# Editing a nanobody against an actinomycete carrier domain

The target was a carrier domain-containing protein from Actinomycetes: MTQQTVTTAVEYHAQVSQIVNEELELEDGELTDSGHFIDDYDSDSLSLITVVSRIEKELGVAIPKTELGELFNLRLLVDAVVQYAKERADG

The starting binder was a 117-residue nanobody: QWQLVESGGGLVQAGGSLRLSCTASGFTFSSFGMGWYRQTAGNEREWVAFIRRTGRLHYADSVKGRFTISRDNAKNTVYLQMNSLKPEDTAVYYCAAYSAVTFHPSWGQGTPVTVSS

A model of the two together, with the target as the first chain:
Amino acid sequence: MTQQTVTTAVEYHAQVSQIVNEELELEDGELTDSGHFIDDYDSDSLSLITVVSRIEKELGVAIPKTELGELFNLRLLVDAVVQYAKERADG
Amino acid sequence: QWQLVESGGGLVQAGGSLRLSCTASGFTFSSFGMGWYRQTAGNEREWVAFIRRTGRLHYADSVKGRFTISRDNAKNTVYLQMNSLKPEDTAVYYCAAYSAVTFHPSWGQGTPVTVSS
């Protein structure tokens, strides 16, 4: 169902954006899809680990920690969340 | 000791194509996600495309459908095929490497691309 998949991705984008905004202490409008978490927002790997941990606790989606270094902007992170949400639904 | 060397830039007319290459040395290429960025004079760099270690692809909205990123791990090379080029694509293009365990936000000297109207 293409429509339902798009709706799910939009919902995850909003939820993940909120977690990222809170953990990286970003102001309204600062976060963009392509902004680099470390380079553009002065974050670090511990903050990103915390973001991923919150995603697992609050959204029920576990992302392998071995992928974290490649998930450096919001678009990449949300794509991973959507991917692993589908895999969780199968299990 | 590590290096990223971009090549393939040049002058091209709008609507044309170029293929950029970035060859890596001094590190285990297959352990890194690879990306392309671009920068115009006086501006911050702009993310263009990223290919994960797994081969999964991501693009900025401004290039989606026109640019294709790919990698050849045997040649330690990442490519950017740029089609349907527009004057707005004029920039210096840089490749970058990222790993799961360390951030290594380094990039080469860049390869200039000019798209004429």
């Amino acid at each position: 169902m293409t429509q339902q998949t798009v709706t799910t991705a939009v919902e995850y984008h909003a939820q993940v954006s909120q977690i990222v905004n809170e953990e990286l202490e970003l102001e309204d409008g600062e976060l963009t899809d392509s902004g680099h978490f470390i380079d553009d927002y002065d974050s670090d790997s511990l903050s990103l680990i915390t973001v991923v941990s919150r995603i697992e606790k609050e959204l029920g989606v576990a992302i392998p920690k071995t992928e974290l270094g490649e998930l450096f902007n919001l678009r990449l992170l949300v794509d991973a969340v959507v991917q692993y949400a589908k895999e969780r639904a199968d299990g | 000791q590590w290096q990223l060397v971009e090549s393939g830039g040049g002058l091209v007319q709008a609507g044309g194509s170029l293929r950029l290459s970035c060859t890596a040395s001094g590190f285990t290429f297959s352990s890194f996600g690879m990306g392309w960025y671009r920068q115009t004079a006086g501006n911050e760099r702009e993310w263009v495309a990223f290919i994960r270690r797994t081969g999964r692809l991501h693009y900025a909205d401004s290039v989606k459908g026109r640019f294709t990123i790919s990698r050849d791990n045997a040649k330690n090379t990442v490519y950017l095929q740029m089609n349907s080029l527009k004057p707005e694509d004029t920039a210096v293009y840089y490749c970058a490497a990222y790993s799961a365990v360390t951030f290594h936000p380094s990039w080469g000297q860049g390869t200039p691309v000019t798209v004429s109207s």

Numbering runs sequentially along each chain, without an antibody scheme. Every structure and effect on binding described here came from computation, not experiment.

The site combined acidic helix residues (Asp39, Glu67, Glu70, Asp79) with nonpolar ones (Ile38, Leu48, Leu76 and the loop residue Phe72). In the starting model, the binder's second complementarity-determining region (CDR2) met target Glu67, Glu70 and Asp79 with arginines. Aromatic side chains from the framework, CDR2 and CDR3 gathered around target Phe72.

Each candidate was made from, and compared with, the working design, meaning the best design up to that point.

## CDR2 and CDR3 around the target's glutamates

The first candidate combined R52H and S99Y, and its predicted binding was worse than the starting design's. Binder Arg52, in CDR2, had formed salt bridges with target Glu67 and Glu70, while Ser99, in CDR3, had only grazed target Gly69 and Glu70. The candidate could not be placed reliably on the target, and the two edits' effects could not be separated.

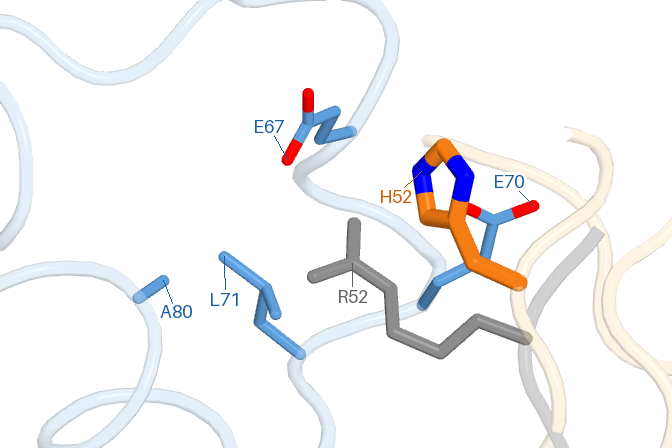
R52H beside target Glu67 and Glu70, with the old side chain in gray, the new one in orange and target residues in blue. Dashes in these pictures mark polar contacts in a single prediction; the text goes by what most predictions agree on, which may be fewer bonds.

R52S was assessed alone, and the computed verdict was detrimental. Again no dependable binding arrangement emerged. Serine is short and uncharged, so the likely cause was the loss of a long, positive side chain that could reach both target glutamates.

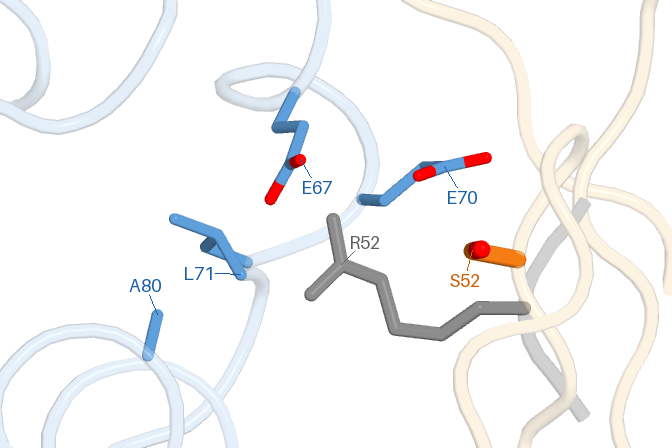
R52S with target Glu67, Glu70, Leu71 and Ala80.

Y98F and S99I, placed together in the working design, shifted predicted binding unfavorably. Binder Tyr98 had rested against target Phe72. The edits removed its hydroxyl and put a branched, nonpolar neighbor beside it in CDR3, but without a trustworthy model of the complex, neither change could be singled out.

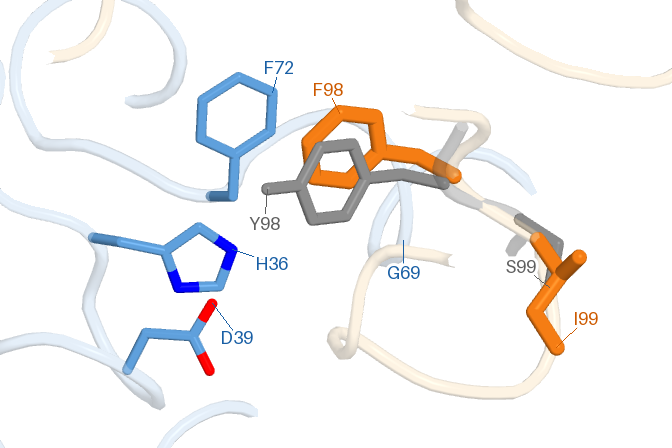
Y98F and S99I with target His36, Asp39, Gly69 and Phe72.

For the candidate with Y59Q and P105T, modelled binding was weaker than the working design's. Binder Tyr59, in CDR2, had hydrogen-bonded to target Arg75 through its backbone, and Pro105, in CDR3, had just brushed target Asp39. The new complex was uncertain, and these old contacts did not explain why.

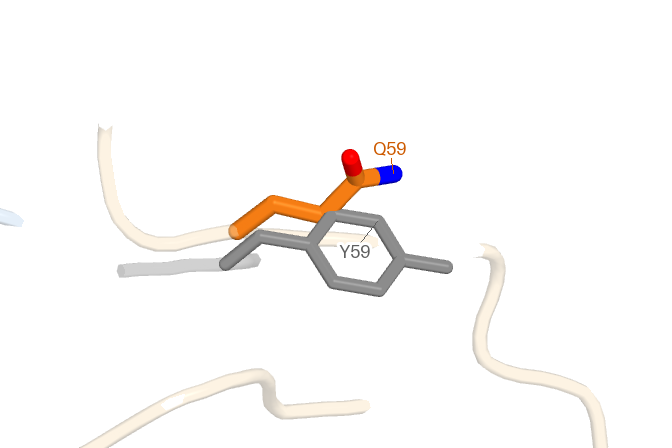
Y59Q, with no target residue near enough to be drawn.

## The surface around target Glu70 and Phe72

Carrying F50K, the nanobody was expected to bind more weakly than the working design. Binder Phe50, in CDR2, had lain against target Glu70, Phe72 and Leu76. Lysine might seem a good partner for the glutamate, but no reliable complex resulted. A flexible, charged chain was probably a poor substitute for a ring beside two nonpolar residues.

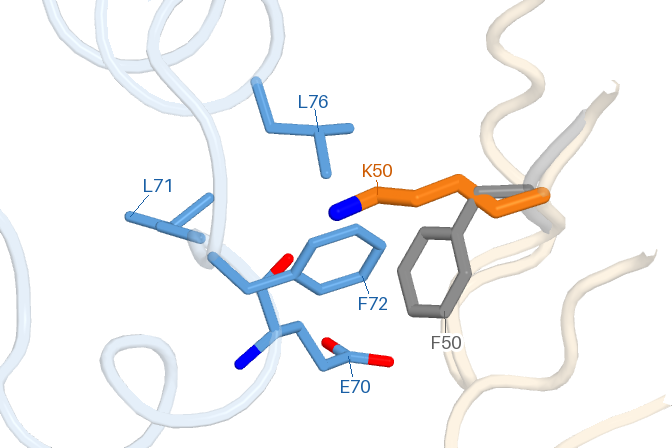
F50K laid onto the earlier design's pose, with target Glu70, Phe72 and Leu76.

Against the working design, F50N also came out worse in the prediction. Asparagine is small and polar, and this candidate likewise lacked a convincing placement. Together with the lysine result, this suggested that the surface around target Phe72 and Leu76 needed a broad, nonpolar partner.

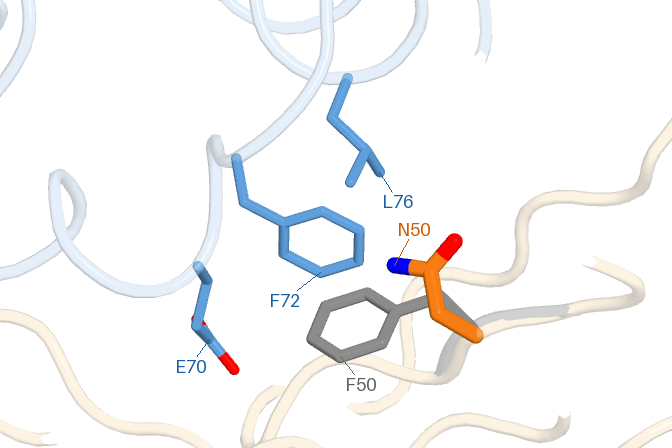
F50N overlaid on the earlier design's pose, with target Glu70, Phe72 and Leu76.

The G33R candidate was evaluated next, and the edit was predicted to be detrimental. Binder Gly33, in CDR1, had sat in light contact with target Glu70. No firm placement was found with arginine. Its charge suited the glutamate, but there may have been too little room for so large a side chain.

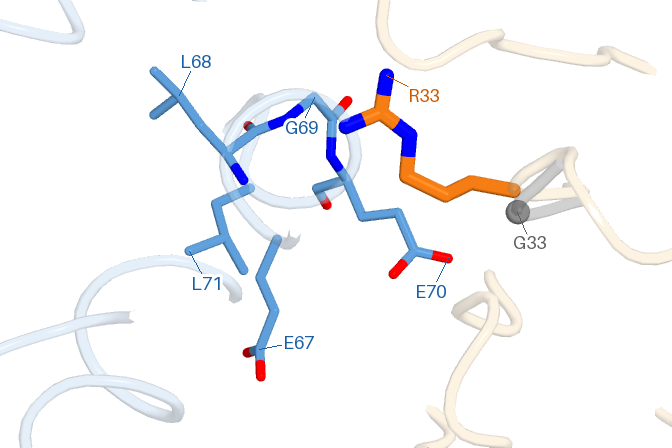
G33R laid onto the earlier design's pose, with target residues Glu67 through Leu71.

## The flanks near target Asp39 and Asp79

F103R, when placed in the working design, left predicted binding about where it was. Binder Phe103, in CDR3, had covered target Ile38, Ser45, Leu48 and Gly69. Arginine kept the Ile38 contact and added a salt bridge to target Asp39. Elsewhere, binder Arg56 lost its salt bridge to target Asp79, and binder Tyr59 and Asp61 lost their links to target Arg75. The gain and losses apparently cancelled, and the edit was not kept.

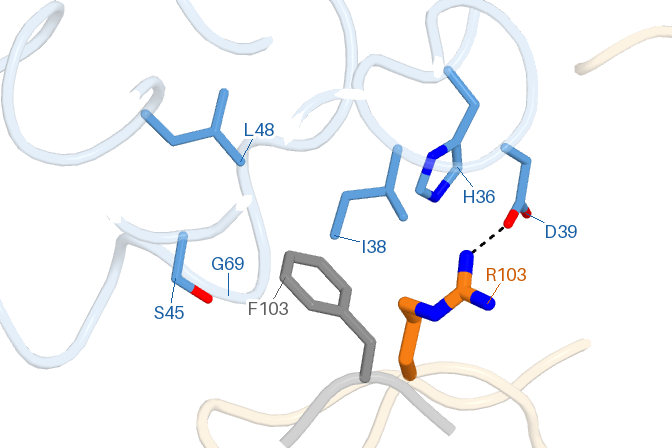
F103R with target Ile38, Asp39, Ser45 and Leu48.

With R53L and F103Y together, computed binding was weaker than that of the working design. Binder Arg53, in CDR2, had made a salt bridge to target Glu70 and a hydrogen bond to the backbone of target Thr66. A leucine side chain can make neither, and tyrosine added a hydroxyl to a ring that had faced a largely nonpolar patch. Either edit could have mattered, as no reliable complex emerged. The starting sequence remained the working design.

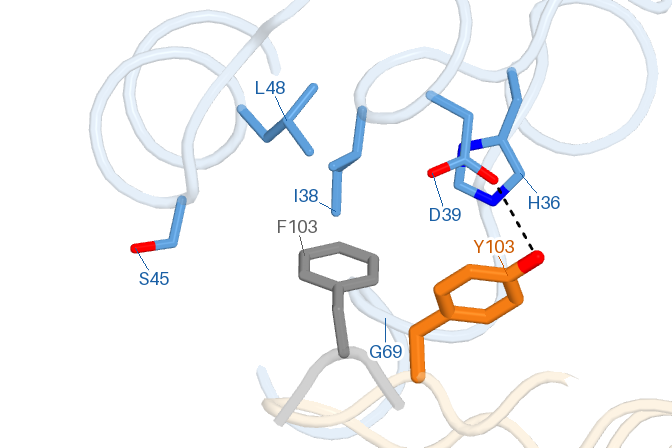
F103Y with target Ile38, Asp39, Ser45 and Leu48.

Carrying H58Y and P105R, the nanobody was predicted to be a stronger binder than the working design. In CDR2, Tyr58 preserved histidine's packing against target Leu76 and Asp79 and added a hydrogen bond to Asp79. In CDR3, where proline had scarcely reached target Asp39, Arg105 formed a salt bridge with it and a hydrogen bond to target His36.

Binder Ala100 also gained backbone hydrogen bonds with target Leu68 and Gly69 and contact with Glu70. Binder Arg53 lost its salt bridge to target Glu70, and binder Phe103 its contact with target Ile38. Longer side chains reaching the two aspartates plausibly helped, though neither edit was tested alone. Both were carried forward.

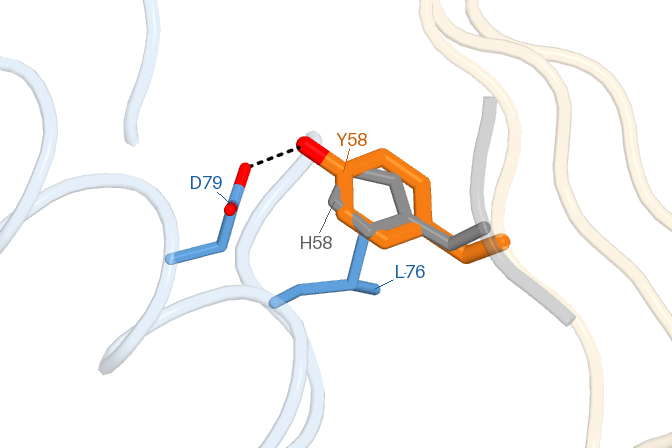
H58Y with target Leu76 and Asp79.

## CDR3 along target Thr66 to Phe72

S99H with V101D gave a better prediction than the working design. Binder His99 only skimmed target Gly69, and binder Asp101 leaned on target Thr66 as valine had. A salt bridge between binder framework Arg45 and target Asp39 disappeared. The contacts did not explain the improvement, but both edits joined the working design.

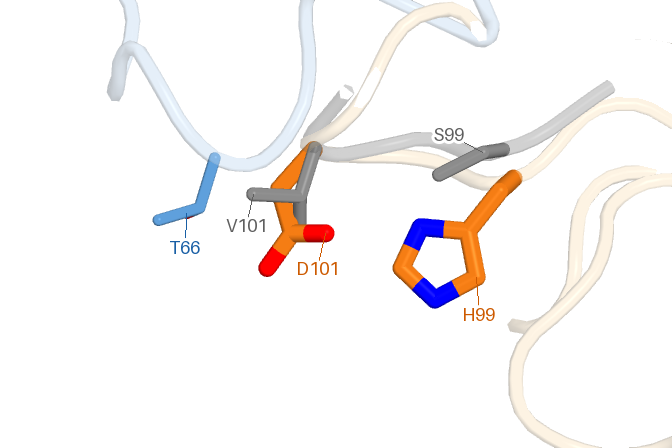
V101D and S99H with target Thr66.

Y98H was then assessed, and the computed verdict was beneficial. Binder Tyr98 had by now been hydrogen-bonding to target His36 and touching both His36 and Phe72. The smaller histidine stayed against Phe72 and hydrogen-bonded to the backbone of target Gly69, while binder framework Tyr37 took over the His36 contacts.

Binder Arg52 also gained contact with target Leu76, and a close approach of like charges between binder Glu44 and target Asp40 disappeared, although binder Tyr58 and Phe103 each lost some packing. A compact polar ring seemed to fit this spot better, and Y98H was kept.

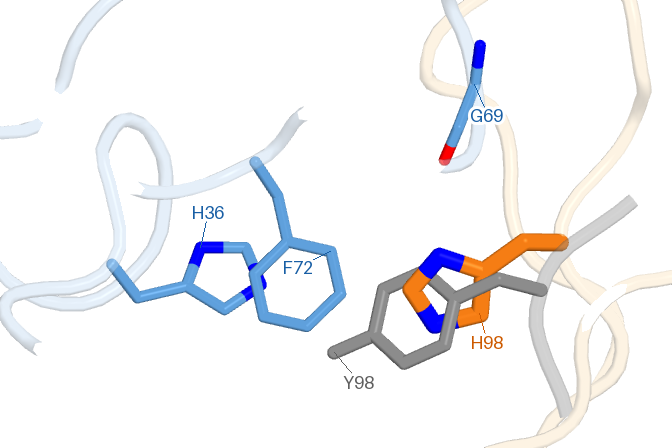
Y98H with target His36, Gly69 and Phe72.

## CDR2 facing target Glu67 and Glu70

R52N, introduced into the working design, shifted predicted binding far in the unfavorable direction. Binder Arg52 had bridged target Glu67 and Glu70 and lain against Leu76, whereas asparagine hardly reached Glu70. Binder Gly33 lost its backbone hydrogen bond to target Glu70, and binder Tyr37 lost hold of target His36. Binder Arg53 regained its salt bridge to Glu70, evidently without making up the difference. The edit was dropped.

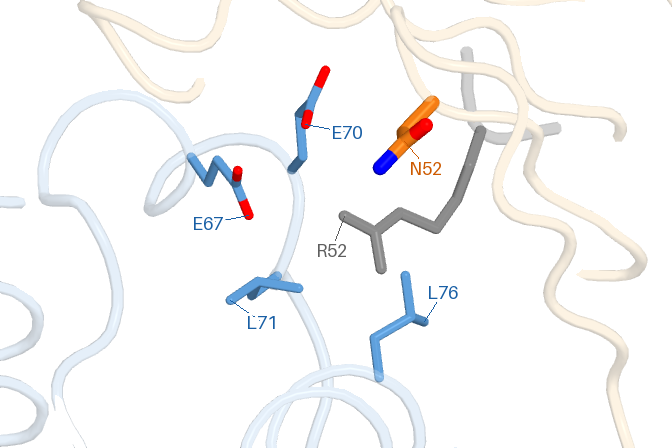
R52N with target Glu67, Glu70 and Leu76.

For the R53H candidate, modelled binding was stronger than that of the working design. Binder Arg53 had been engaging mainly target Thr66, with no salt bridge. Histidine instead settled against target Glu67 and Glu70, keeping the backbone hydrogen bond to Glu70 and adding one from its side chain. This position apparently benefited more from a close polar fit than from arginine's charge. R53H was carried forward.

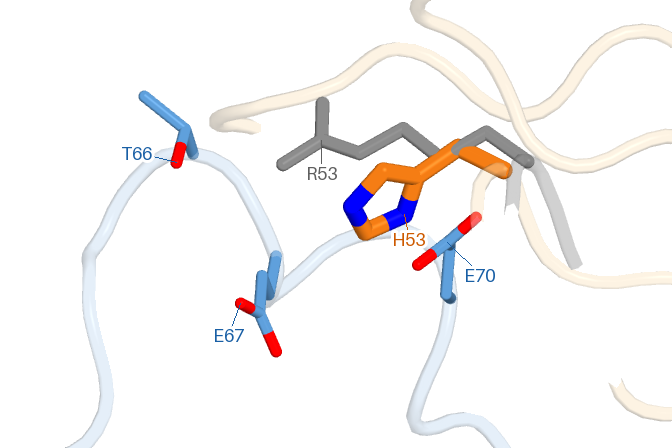
R53H with target Thr66, Glu67 and Glu70.

Carrying F50Y, the nanobody was expected to be a weaker binder than the working design. Tyrosine retained the ring's contacts with target Glu70, Phe72 and Leu76 and even hydrogen-bonded to Glu70. However, the backbone of binder Gly33 lost its own bond to that glutamate. The hydroxyl may have displaced a more useful interaction, so an added hydrogen bond was not necessarily a net gain. Phe50 stayed.

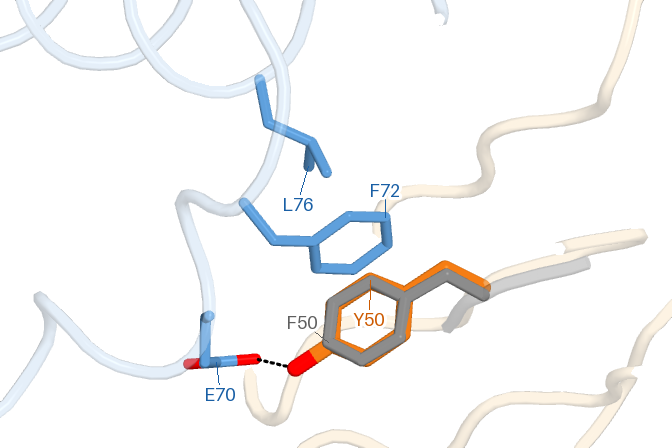
F50Y with target Glu70, Phe72 and Leu76.

R52S, tried again in the current working design, was predicted to be far worse. Serine made only glancing contact with target Glu70, both salt bridges vanished, and the nanobody shifted on the target. Binder Tyr37 parted from target His36, and binder His53 from target Glu67. Binder Arg56 gained a hydrogen bond to target Gln83, but binder Glu44 and Asp61 approached the like-charged target Asp40 and Asp33, respectively. Arg52 thus appeared to anchor the whole arrangement, and it was retained.

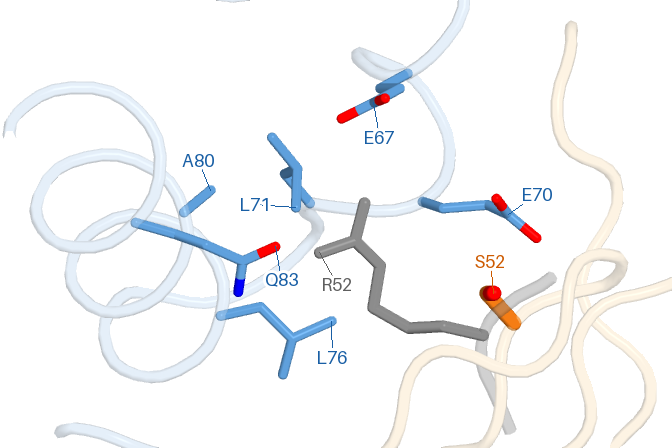
R52S with target Glu67, Glu70, Leu76 and Gln83.

## The interface as a whole

The best design carried R53H, H58Y, Y98H, S99H, V101D and P105R. Its predicted binding was far better than the starting design's, and its interface was modelled with confidence.

Its sequence was: QWQLVESGGGLVQAGGSLRLSCTASGFTFSSFGMGWYRQTAGNEREWVAFIRHTGRLYYADSVKGRFTISRDNAKNTVYLQMNSLKPEDTAVYYCAAHHADTFHRSWGQGTPVTVSS

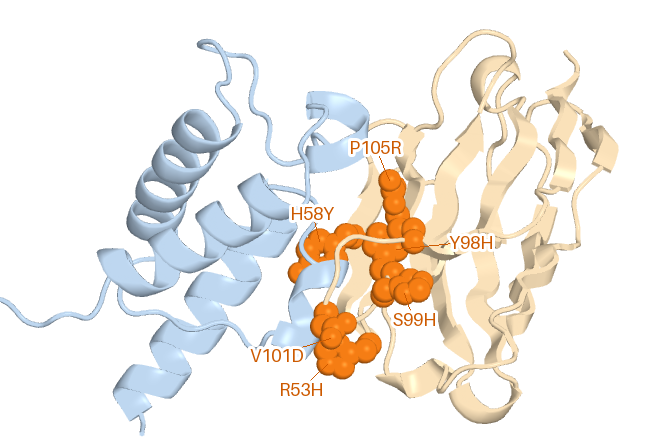
The final complex, with the target in pale blue, the binder in pale orange and side chains that differ from the start as orange spheres.

Above all, the predictions favored a long, positive side chain at binder position 52, where arginine bridged target Glu67 and Glu70. Beside it they favored a nonpolar ring, Phe50, against target Phe72 and Leu76. Compact polar rings suited binder positions 53 and 98, where histidines hydrogen-bonded to target Glu70 and the Gly69 backbone, respectively.

On the flanks, binder Tyr58 and Arg105 were favored as a pair, reaching target Asp79 and Asp39. Binder His99 and Asp101 were also favored together, for unclear reasons. Binder Tyr37, Trp47, Arg56, Ala100 and Phe103 supplied further modelled contacts, although arginine at 103 had done about as well in the starting design.

The predictions argued against short, neutral residues at binder position 52, against lysine, asparagine or even an added hydroxyl at 50, and against arginine at 33, where glycine's backbone bonded to target Glu70. Although the site was acidic, adding positive charge was not enough: the favored side chains also had the reach and shape to fit their positions.